# Mutational analysis of an antibody Fv against archaeal elongation factor 1-beta

The target was archaeal elongation factor 1-beta, represented by this sequence: MAKVGVVYKVYPKQDVDADTLMGKIKSELSPVSISAEDIAFGIKVIKAFFTYDDSEQGSSTMEEKLNGIDGVAQVEVDEESLI

The starting Fv, numbered sequentially along each chain, was: VH: EVQLVESGGGLVQPGGSLRLSCAASGFTLKKQEMNWVRQAPGKGLEWVGEIRGIRNKYTTHYAESVKGRFTISRDDSKNSLYLQMNSLKTEDTAVYYCARFLRLIPPSDNTDPPSEPWGQGTTVTVSS VL: DIVMTQTPLSLSVTPGQPASISCKSSQSLLDSLGYTYLNWVLQKPGQSPQRLIYEASNRDSGVPDRFSGSGSGTDFTLKISRVEAEDVGVYYCMQYRDLYTFGQGTKLEIK

Backbone model:
């Protein structure tokens, strides 16, 4: 089966600590890798890399799961490719 | 068998236009980032531009040397990639390749990522 | 705007001897997720380019173990432990952290 790799950008809500939110994402969804990046003075975005089989699970389901985590303001697909 | 085949190269005068095609077989372009790379006679490889897949809304990016003159497009129903070249200059003379590059790294194990096929190239000559 | 600089630009090697090619990037190719965005690409005479090494040190399928890649951050090396006649061609490093940039290429020839 071909695998799909997706990197998401996850933006915390105002006043939500990015490191705390990253810990929630890590514990609840088990990304392959995850980190926080500065995008402007005092503003961080979380990058999270997930892999799936290309058959029955879509990256759109993961977008829903990420948006459902308390403290998440916005989720974007940064990159998606077969791997 | 995964394969890319370029076509549409030829001789054109400076200021002219040319459209290159890249036909893919053995895989479906829809979710794939695709790239154009060129190689001037006796020179090295130069990245020209990319077009992202459907989940990245088919966004495009270009090398500064061609920005505003070249446009990458795709027709997923024909499994084809295109390069529209306008306002051509003599320095655009090159062999043009289409290629599939993979930006995402598989999980660290002994599993190789999918191939990164290149086409055979099509020659564009811009000369008065 | 990541610039890739290769040295040397040309190598002439006696068969059976080692070869080493250096590639330096103007910015780190290590991202926040811990991945290194550096490939080595070989273009044999009369052929299209082909991937040789991915993520700095991983040999692609079918690549002999006499090829090895190493490096960190901004400094990368491709080594061939014993050059063979089939190894002739032009070797490029390619960064893919921020769009794509190739080094100038290193032409490997047999003496």
């Amino acid at each position: 089966m071909a695998k799909v790799g997706v990197v998401y950008k996850v933006y915390p809500k105002q006043d939500v600590d990015a490191d705390t939110l990253m810990g929630k994402i890590k514990s609840e969804l088990s990304p392959v890798s995850i980190s926080a990046e500065d995008i402007a003075f005092g503003i961080k975005v979380i990058k999270a890399f997930f892999t799936y089989d290309d058959s029955e699970q879509g990256s759109s389901t993961m977008e829903e799961k990420l948006n459902g985590i308390d403290g998440v303001a916005q989720v974007e697909v940064d990159e998606e490719s077969l791997i | 068998e995964v394969q890319l085949v370029e076509s549409g190269g030829g001789l054109v005068q400076p200021g002219g236009s040319l459209r290159l095609s890249c036909a893919a077989s053995g895989f479906t372009l829809k979710k794939q980032e695709m790239n154009w790379v060129r190689q001037a006679p006796g020179k090295g490889l130069e990245w020209v531009g990319e077009i992202r897949g459907i989940r990245n809304k088919y966004t495009t990016h270009y090398a500064e040397s061609v920005k505003g003159r070249f446009t990458i497009s795709r027709d997923d129903s024909k499994n084809s990639l295109y390069l529209q070249m306008n306002s051509l200059k003599t320095e655009d003379t090159a062999v043009y390749y289409c290629a599939r590059f993979l930006r995402l790294i598989p999980p660290s194990d002994n599993t190789d990522p999918p191939s990164e096929p290149w086409g055979q190239g099509t020659t564009v000559t811009v000369s008065s | 705007d990541i610039v890739m600089t290769q040295t040397p630009l040309s190598l002439s090697v006696t068969p059976g001897q080692p070869a080493s090619i250096s590639c330096k990037s103007s910015q780190s190719l290590l991202d926040s997720l811990g991945y290194t965005y550096l490939n080595w690409v070989l273009q044999k005479p009369g052929q299209s380019p082909q991937r040789l090494i991915y993520e700095a040190s991983n040999r692609d399928s079918g690549v002999p173990d006499r090829f090895s890649g190493s490096g960190s951050g901004t400094d990368f090396t491709l080594k061939i432990s014993r050059v063979e006649a089939e190894d002739v061609g032009v070797y490029y490093c390619m960064q893919y952290r921020d769009l794509y940039t190739f080094g100038q290429g290193t032409k490997l020839e047999i003496k």

All structures were computed, and the effect of each mutation came from comparing predicted interfaces, not from measurement.

## The light-chain contact with target Ser35 and Glu37

The first mutant carried light-chain S32Q. The serine had hydrogen-bonded to target Ser35 and Glu37 and rested against the latter. For this binder, S32Q was predicted to hinder binding severely. The mutant could not be placed reliably on the target, so its contacts were unknown, but glutamine may have been too long for such close polar interactions. The starting design remained the parent sequence.

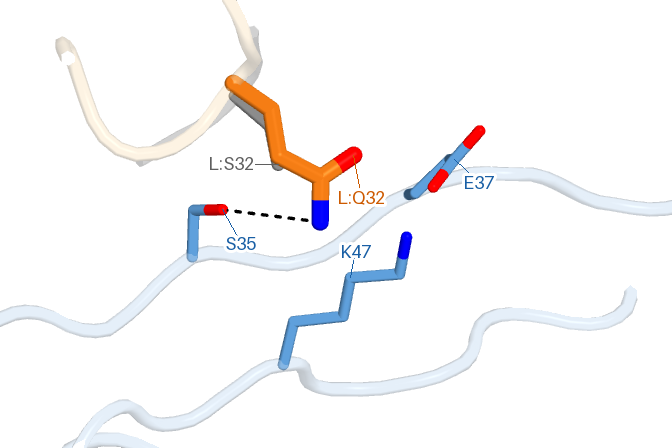
Light-chain S32Q, with the old side chain in gray, the new one in orange, and target Ser35, Glu37 and Lys47 in blue. These views use one predicted model apiece and draw its polar contacts as dashes; the text goes by what most predictions agree on, which may be fewer bonds.

## Heavy-chain contacts along the target's C-terminal strand

Heavy-chain Q32M and R103K were introduced together. Gln32 had lain against target Leu82, while Arg103 had packed against target Glu79 and formed a salt bridge with it. Compared with the parent sequence, predicted binding was stronger. Met32 kept the Leu82 contact, which heavy-chain Pro114 now shared, and Lys103 kept the salt bridge while adding a backbone hydrogen bond to target Ser81. Methionine may have suited its nonpolar neighbour, and lysine preserved the charge with less bulk, but their contributions could not be separated. Both mutations were carried forward.

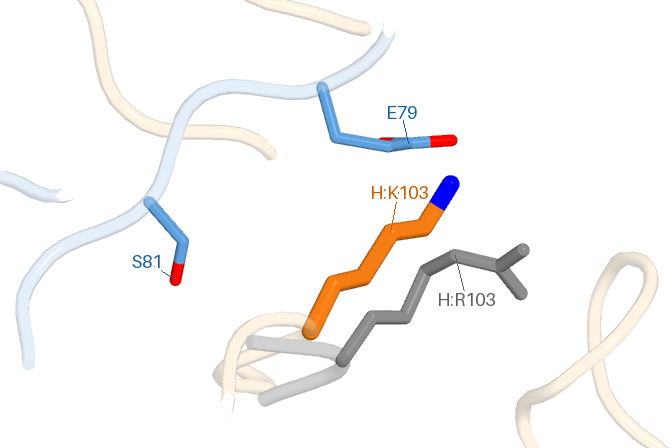
Heavy-chain R103K beside target Glu79 and Ser81.

Heavy-chain L104T replaced a leucine that touched target Gly5, Val7, Phe49, Glu79 and Ser81. With this mutation, modelled binding dropped. Threonine reached only Phe49, although heavy-chain Met32 and Arg55 gained contacts with target Ser81 and Val77, respectively. Its short, β-branched shape probably fitted this surface poorly.

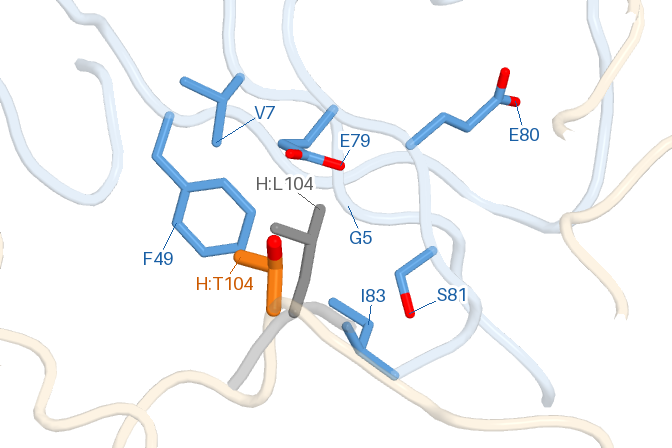
Heavy-chain L104T among target Gly5, Val7, Phe49, Glu79 and Ser81.

Heavy-chain L102W altered a residue that only grazed target Ser81 and Leu82. The mutation was predicted to hinder binding. Tryptophan formed a hydrogen bond to the backbone of target Leu82, so the contacts did not explain the loss.

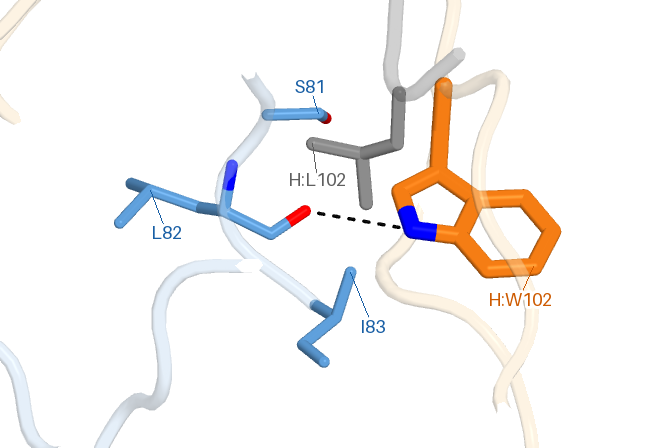
Heavy-chain L102W near target Ser81, Leu82 and Ile83.

## The sheet face around target Val7 and Phe49

Light-chain L33I changed a leucine lying against target Val7, Ser33, Ile34 and Lys47. Relative to the parent sequence, computed binding was far weaker, and no dependable model of the complex emerged. Because the two isomers share size and hydrophobicity, the position of the branch probably mattered.

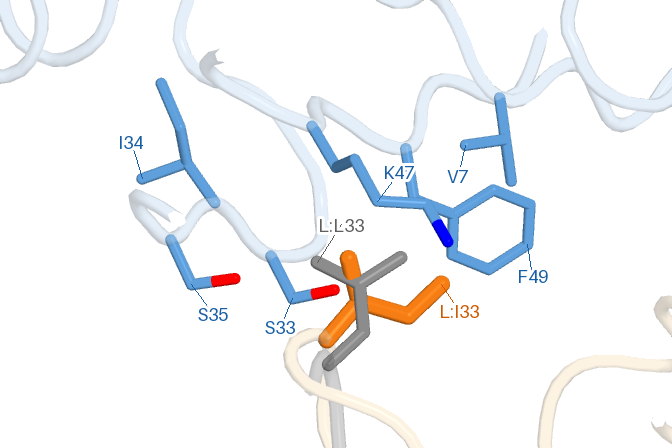
Light-chain L33I with target Val7, Ser33, Ile34 and Lys47.

Light-chain Y35F removed the hydroxyl from a tyrosine that, in the parent sequence, packed against target Phe49. Predicted binding rose. Phenylalanine retained that contact, while heavy-chain Leu104 lost touch with target Gly5. The contacts offered no clear explanation, although a hydroxyl that no longer had a partner on the target may have been costly to bury. Y35F joined the parent sequence.

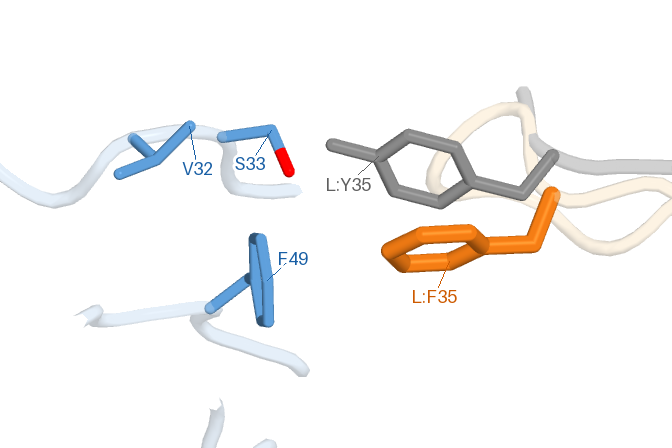
Light-chain Y35F beside target Val32, Ser33 and Phe49.

Light-chain L33Y put an aromatic ring in place of the leucine contacting target Val7, Ser33, Ile34 and Lys47. In the prediction, it greatly hindered binding. The binding geometry was left uncertain, but a rigid ring was plausibly too large for a site that suited leucine.

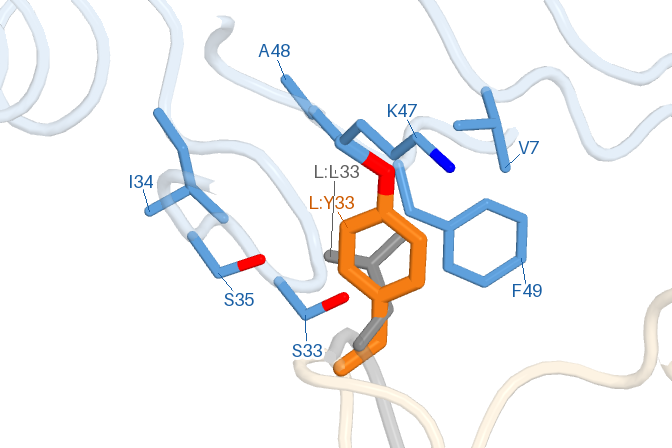
Light-chain L33Y among target Val7, Ser33, Ile34, Lys47 and Phe49.

The next mutant combined heavy-chain L104F with light-chain S32D. Leu104 had touched target Val7, Phe49, Glu79 and Ser81, and Ser32 had hydrogen-bonded to target Ser35 and Glu37. Against the parent sequence, modelled binding was weaker. Phe104 extended its contacts to target Gly5, Glu80 and Ile83, whereas Asp32 lost the hydrogen bonds and merely brushed target Ser35 and Ala36. Repulsion between the aspartate and target Glu37 was plausible, although neither mutation was tested alone.

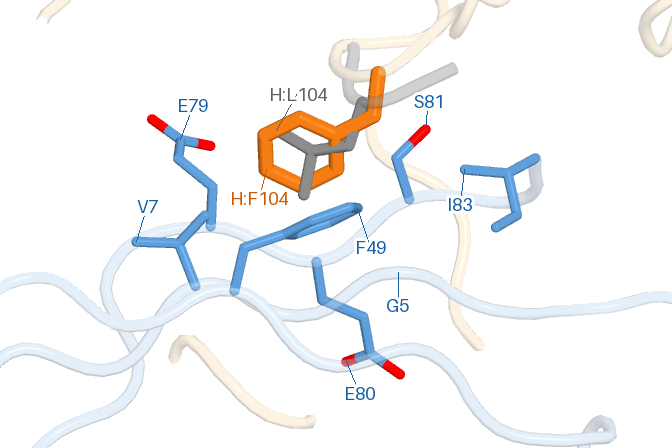
Heavy-chain L104F with target Gly5, Val7, Phe49, Glu79, Glu80, Ser81 and Ile83.

## The acidic patch at target Asp78 to Glu80 and the adjoining sheet

Heavy-chain N56Y replaced an asparagine that hydrogen-bonded to the backbone of target Val77. Computed binding fell. Tyrosine lay against target Val77, Glu79 and Glu80 and bonded to the Glu80 backbone instead. Elsewhere, heavy-chain Arg55 gained a salt bridge with target Glu63, and heavy-chain Leu102 lost its packing against target Leu82. These mixed changes did not clearly account for the decline.

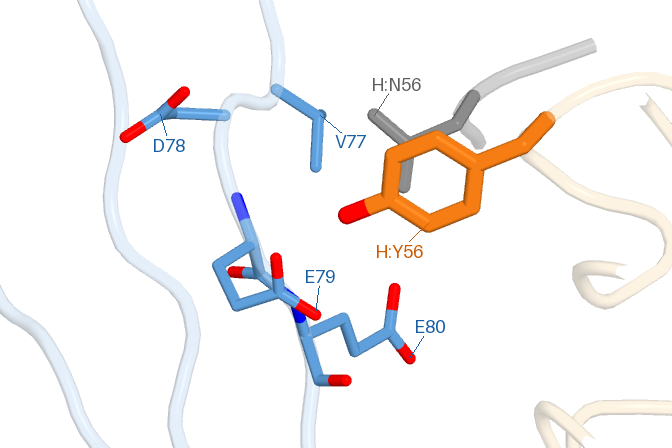
Heavy-chain N56Y beside target Val77, Asp78, Glu79 and Glu80.

Heavy-chain L104E introduced a negative charge where leucine met target Val7, Phe49, Glu79 and Ser81. For this binder, it was predicted to impair binding severely. No trustworthy arrangement of the complex was obtained. A carboxylate would probably have been poorly solvated beside the nonpolar residues and repelled by target Glu79.

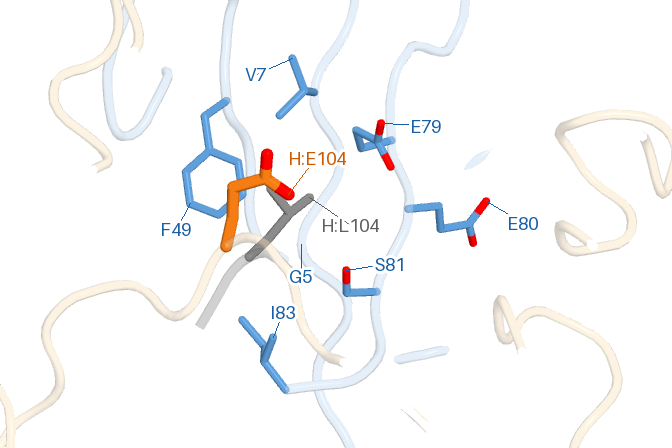
Heavy-chain L104E near target Val7, Phe49, Glu79 and Ser81.

Heavy-chain L104N offered the same target residues a neutral amide in place of leucine. The mutant and the parent sequence were about equivalent in predicted binding. Asparagine touched only target Phe49, while heavy-chain Arg55 gained the salt bridge with target Glu63 and heavy-chain Leu102 lost its contact with target Leu82. Since threonine had also kept only Phe49, reduced packing alone could not explain that earlier result. Asparagine branches at the same carbon as leucine and may have been tolerated for its shape. Leucine was retained.

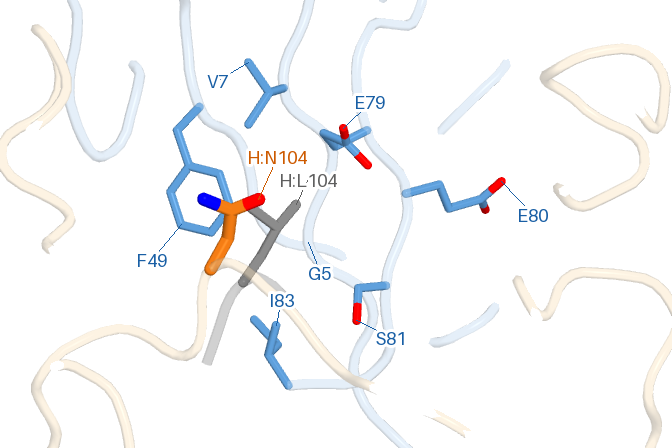
Heavy-chain L104N with target Val7, Phe49, Glu79 and Ser81.

Heavy-chain R55Q removed an arginine that formed a salt bridge with target Glu80, hydrogen-bonded to target Ser59, and packed against both as well as target Val77. Modelled binding dropped. Glutamine kept only the packing against Glu80, and heavy-chain Lys103 lost its backbone hydrogen bond to target Ser81. This acidic region apparently favoured the reach and positive charge of arginine.

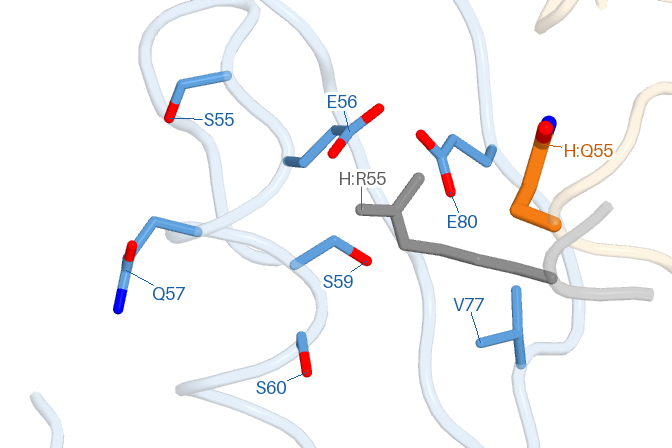
Heavy-chain R55Q near target Ser59, Val77 and Glu80.

Heavy-chain L102D and L104F were then paired. Leu102 had rested on target Leu82, and Leu104 on target Val7, Phe49, Glu79 and Ser81. Together, the mutations were predicted to hinder binding. Asp102 made only marginal contact with target Ser81 and Leu82, while Phe104 again spread to target Gly5, Glu80 and Ile83. Lost nonpolar packing at position 102, crowding at position 104, or both could have been responsible.

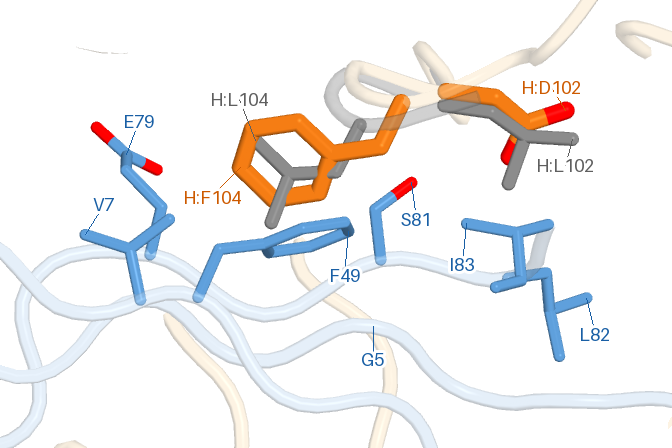
Heavy-chain L102D and L104F among target Val7, Phe49, Glu79, Ser81, Leu82 and Ile83.

Heavy-chain L104Y substituted a phenol for the leucine facing target Val7, Phe49, Glu79 and Ser81. Predicted binding was much weaker than for the parent sequence. Tyrosine kept all but the Ser81 contact and hydrogen-bonded to target Asp78, and light-chain Asp31 gained a salt bridge with target Lys47. However, heavy-chain Lys103 lost its salt bridge with target Glu79, and heavy-chain Leu102 its packing against target Leu82. The ring appeared to be accommodated at its neighbours' expense.

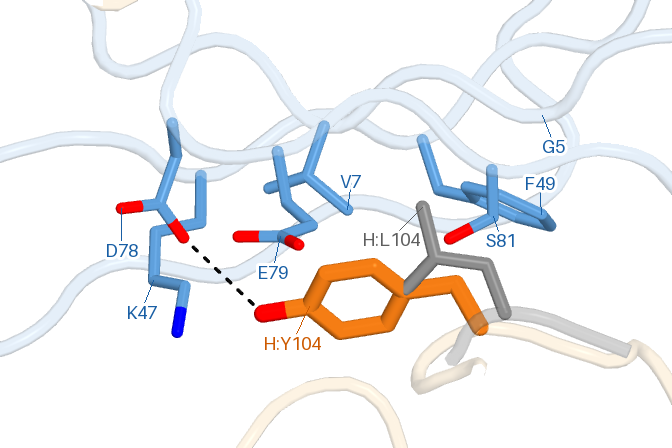
Heavy-chain L104Y with target Val7, Lys47, Phe49, Asp78 and Glu79.

Light-chain L33M exchanged the leucine against target Val7, Ser33, Ile34 and Lys47 for an unbranched side chain. With this mutation, computed binding declined. Methionine held target Val7 and Lys47 and reached Phe49 but left Ser33 and Ile34, and heavy-chain Leu102 lost contact with target Leu82. Flexibility may have made methionine less damaging than isoleucine or tyrosine without reproducing the fit of leucine.

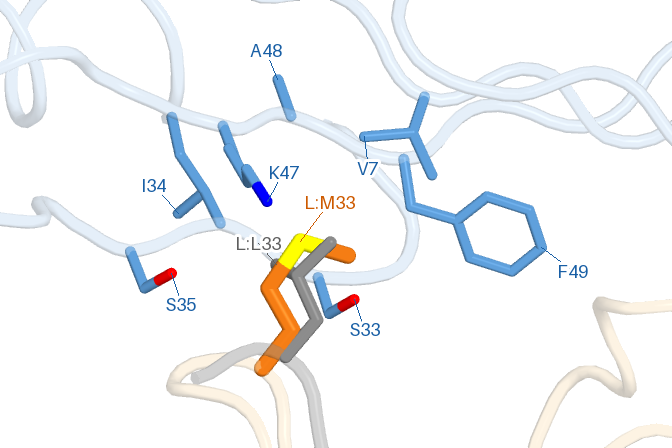
Light-chain L33M beside target Val7, Ser33, Ile34, Lys47 and Phe49.

Heavy-chain L104W placed an indole where leucine contacted target Val7, Phe49, Glu79 and Ser81. It was predicted to hinder binding greatly. Tryptophan retained those contacts and added target Gly5, and light-chain Leu33 gained a backbone hydrogen bond to target Ser33. Yet heavy-chain Arg52 and Asn56 lost their hydrogen bonds to the target backbone at Asp78 and Val77, and heavy-chain Leu102 no longer packed against target Leu82. The bulky ring probably displaced the surrounding heavy-chain loops.

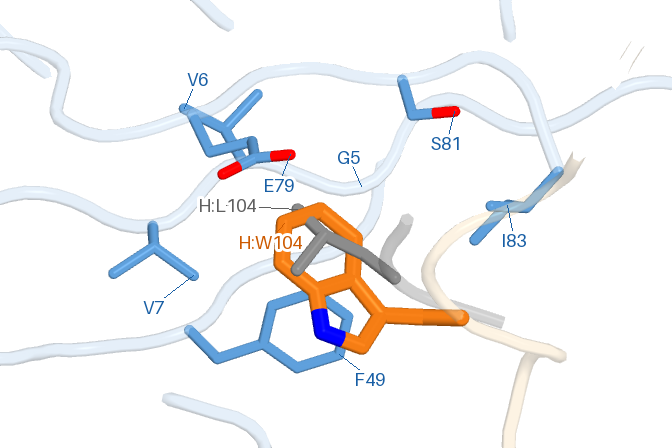
Heavy-chain L104W among target Gly5, Val7, Phe49, Glu79 and Ser81.

Heavy-chain N56F replaced the asparagine bonded to the backbone of target Val77. Compared with the parent sequence, modelled binding was stronger. Phenylalanine lay along target Val77, Asp78, Glu79 and Glu80, while heavy-chain Arg52 lost its hydrogen bond to the Asp78 backbone. Heavy-chain Arg55 gained the salt bridge with target Glu63, but that had also occurred with N56Y and was unlikely to explain the gain alone. Without a hydroxyl to accommodate, the ring may have settled better along the strand. N56F was kept.

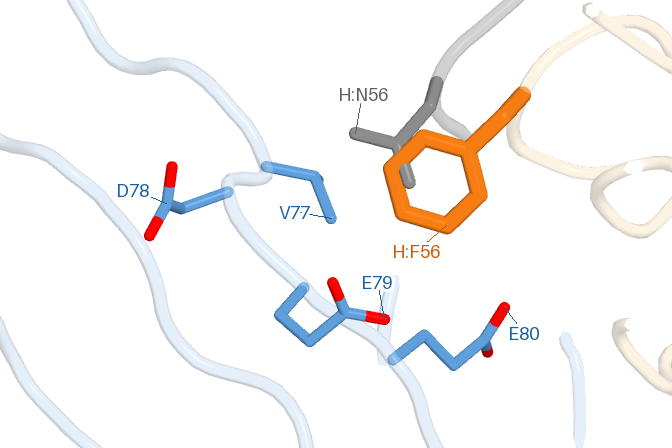
Heavy-chain N56F beside target Val77, Asp78, Glu79 and Glu80.

## The interface as a whole

The best design carried heavy-chain Q32M, N56F and R103K with light-chain Y35F. Its interface was modelled with confidence, and it was predicted to bind far better than the starting Fv.

Its sequence was: VH: EVQLVESGGGLVQPGGSLRLSCAASGFTLKKMEMNWVRQAPGKGLEWVGEIRGIRFKYTTHYAESVKGRFTISRDDSKNSLYLQMNSLKTEDTAVYYCARFLKLIPPSDNTDPPSEPWGQGTTVTVSS VL: DIVMTQTPLSLSVTPGQPASISCKSSQSLLDSLGFTYLNWVLQKPGQSPQRLIYEASNRDSGVPDRFSGSGSGTDFTLKISRVEAEDVGVYYCMQYRDLYTFGQGTKLEIK

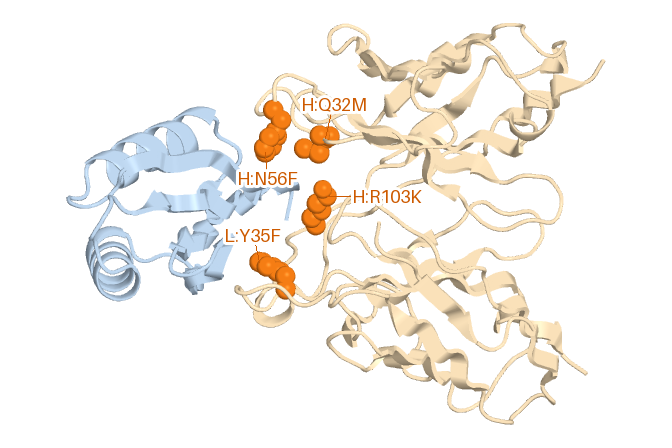
The final complex, with the target in pale blue, the binder in pale orange, and side chains that differ from the start as orange spheres.

Along the target's acidic C-terminal strand, the predictions favoured positive charge combined with nonpolar packing. Heavy-chain Arg52 and Lys103 paired with target Glu79, and heavy-chain Arg55 with target Glu63 and Glu80. Beside them, heavy-chain position 56 preferred phenylalanine to asparagine or tyrosine. Heavy-chain Met32, against target Leu82, was supported only jointly with Lys103, and no mutant that replaced heavy-chain Leu102 improved on its parent sequence.

On the sheet face, the predictions favoured a close fit: leucine at light-chain position 33, phenylalanine at light-chain position 35, and leucine, or the similarly shaped asparagine, at heavy-chain position 104. Target Ser35 and Glu37 were best served by the small, hydrogen-bonding light-chain Ser32. The changes to avoid were β-branching or large aromatic rings at light-chain position 33 and heavy-chain position 104, a negative charge at the latter, a longer side chain at light-chain position 32, and loss of heavy-chain Arg55. Additional contacts did not by themselves improve predicted binding, particularly when neighbouring interactions were lost.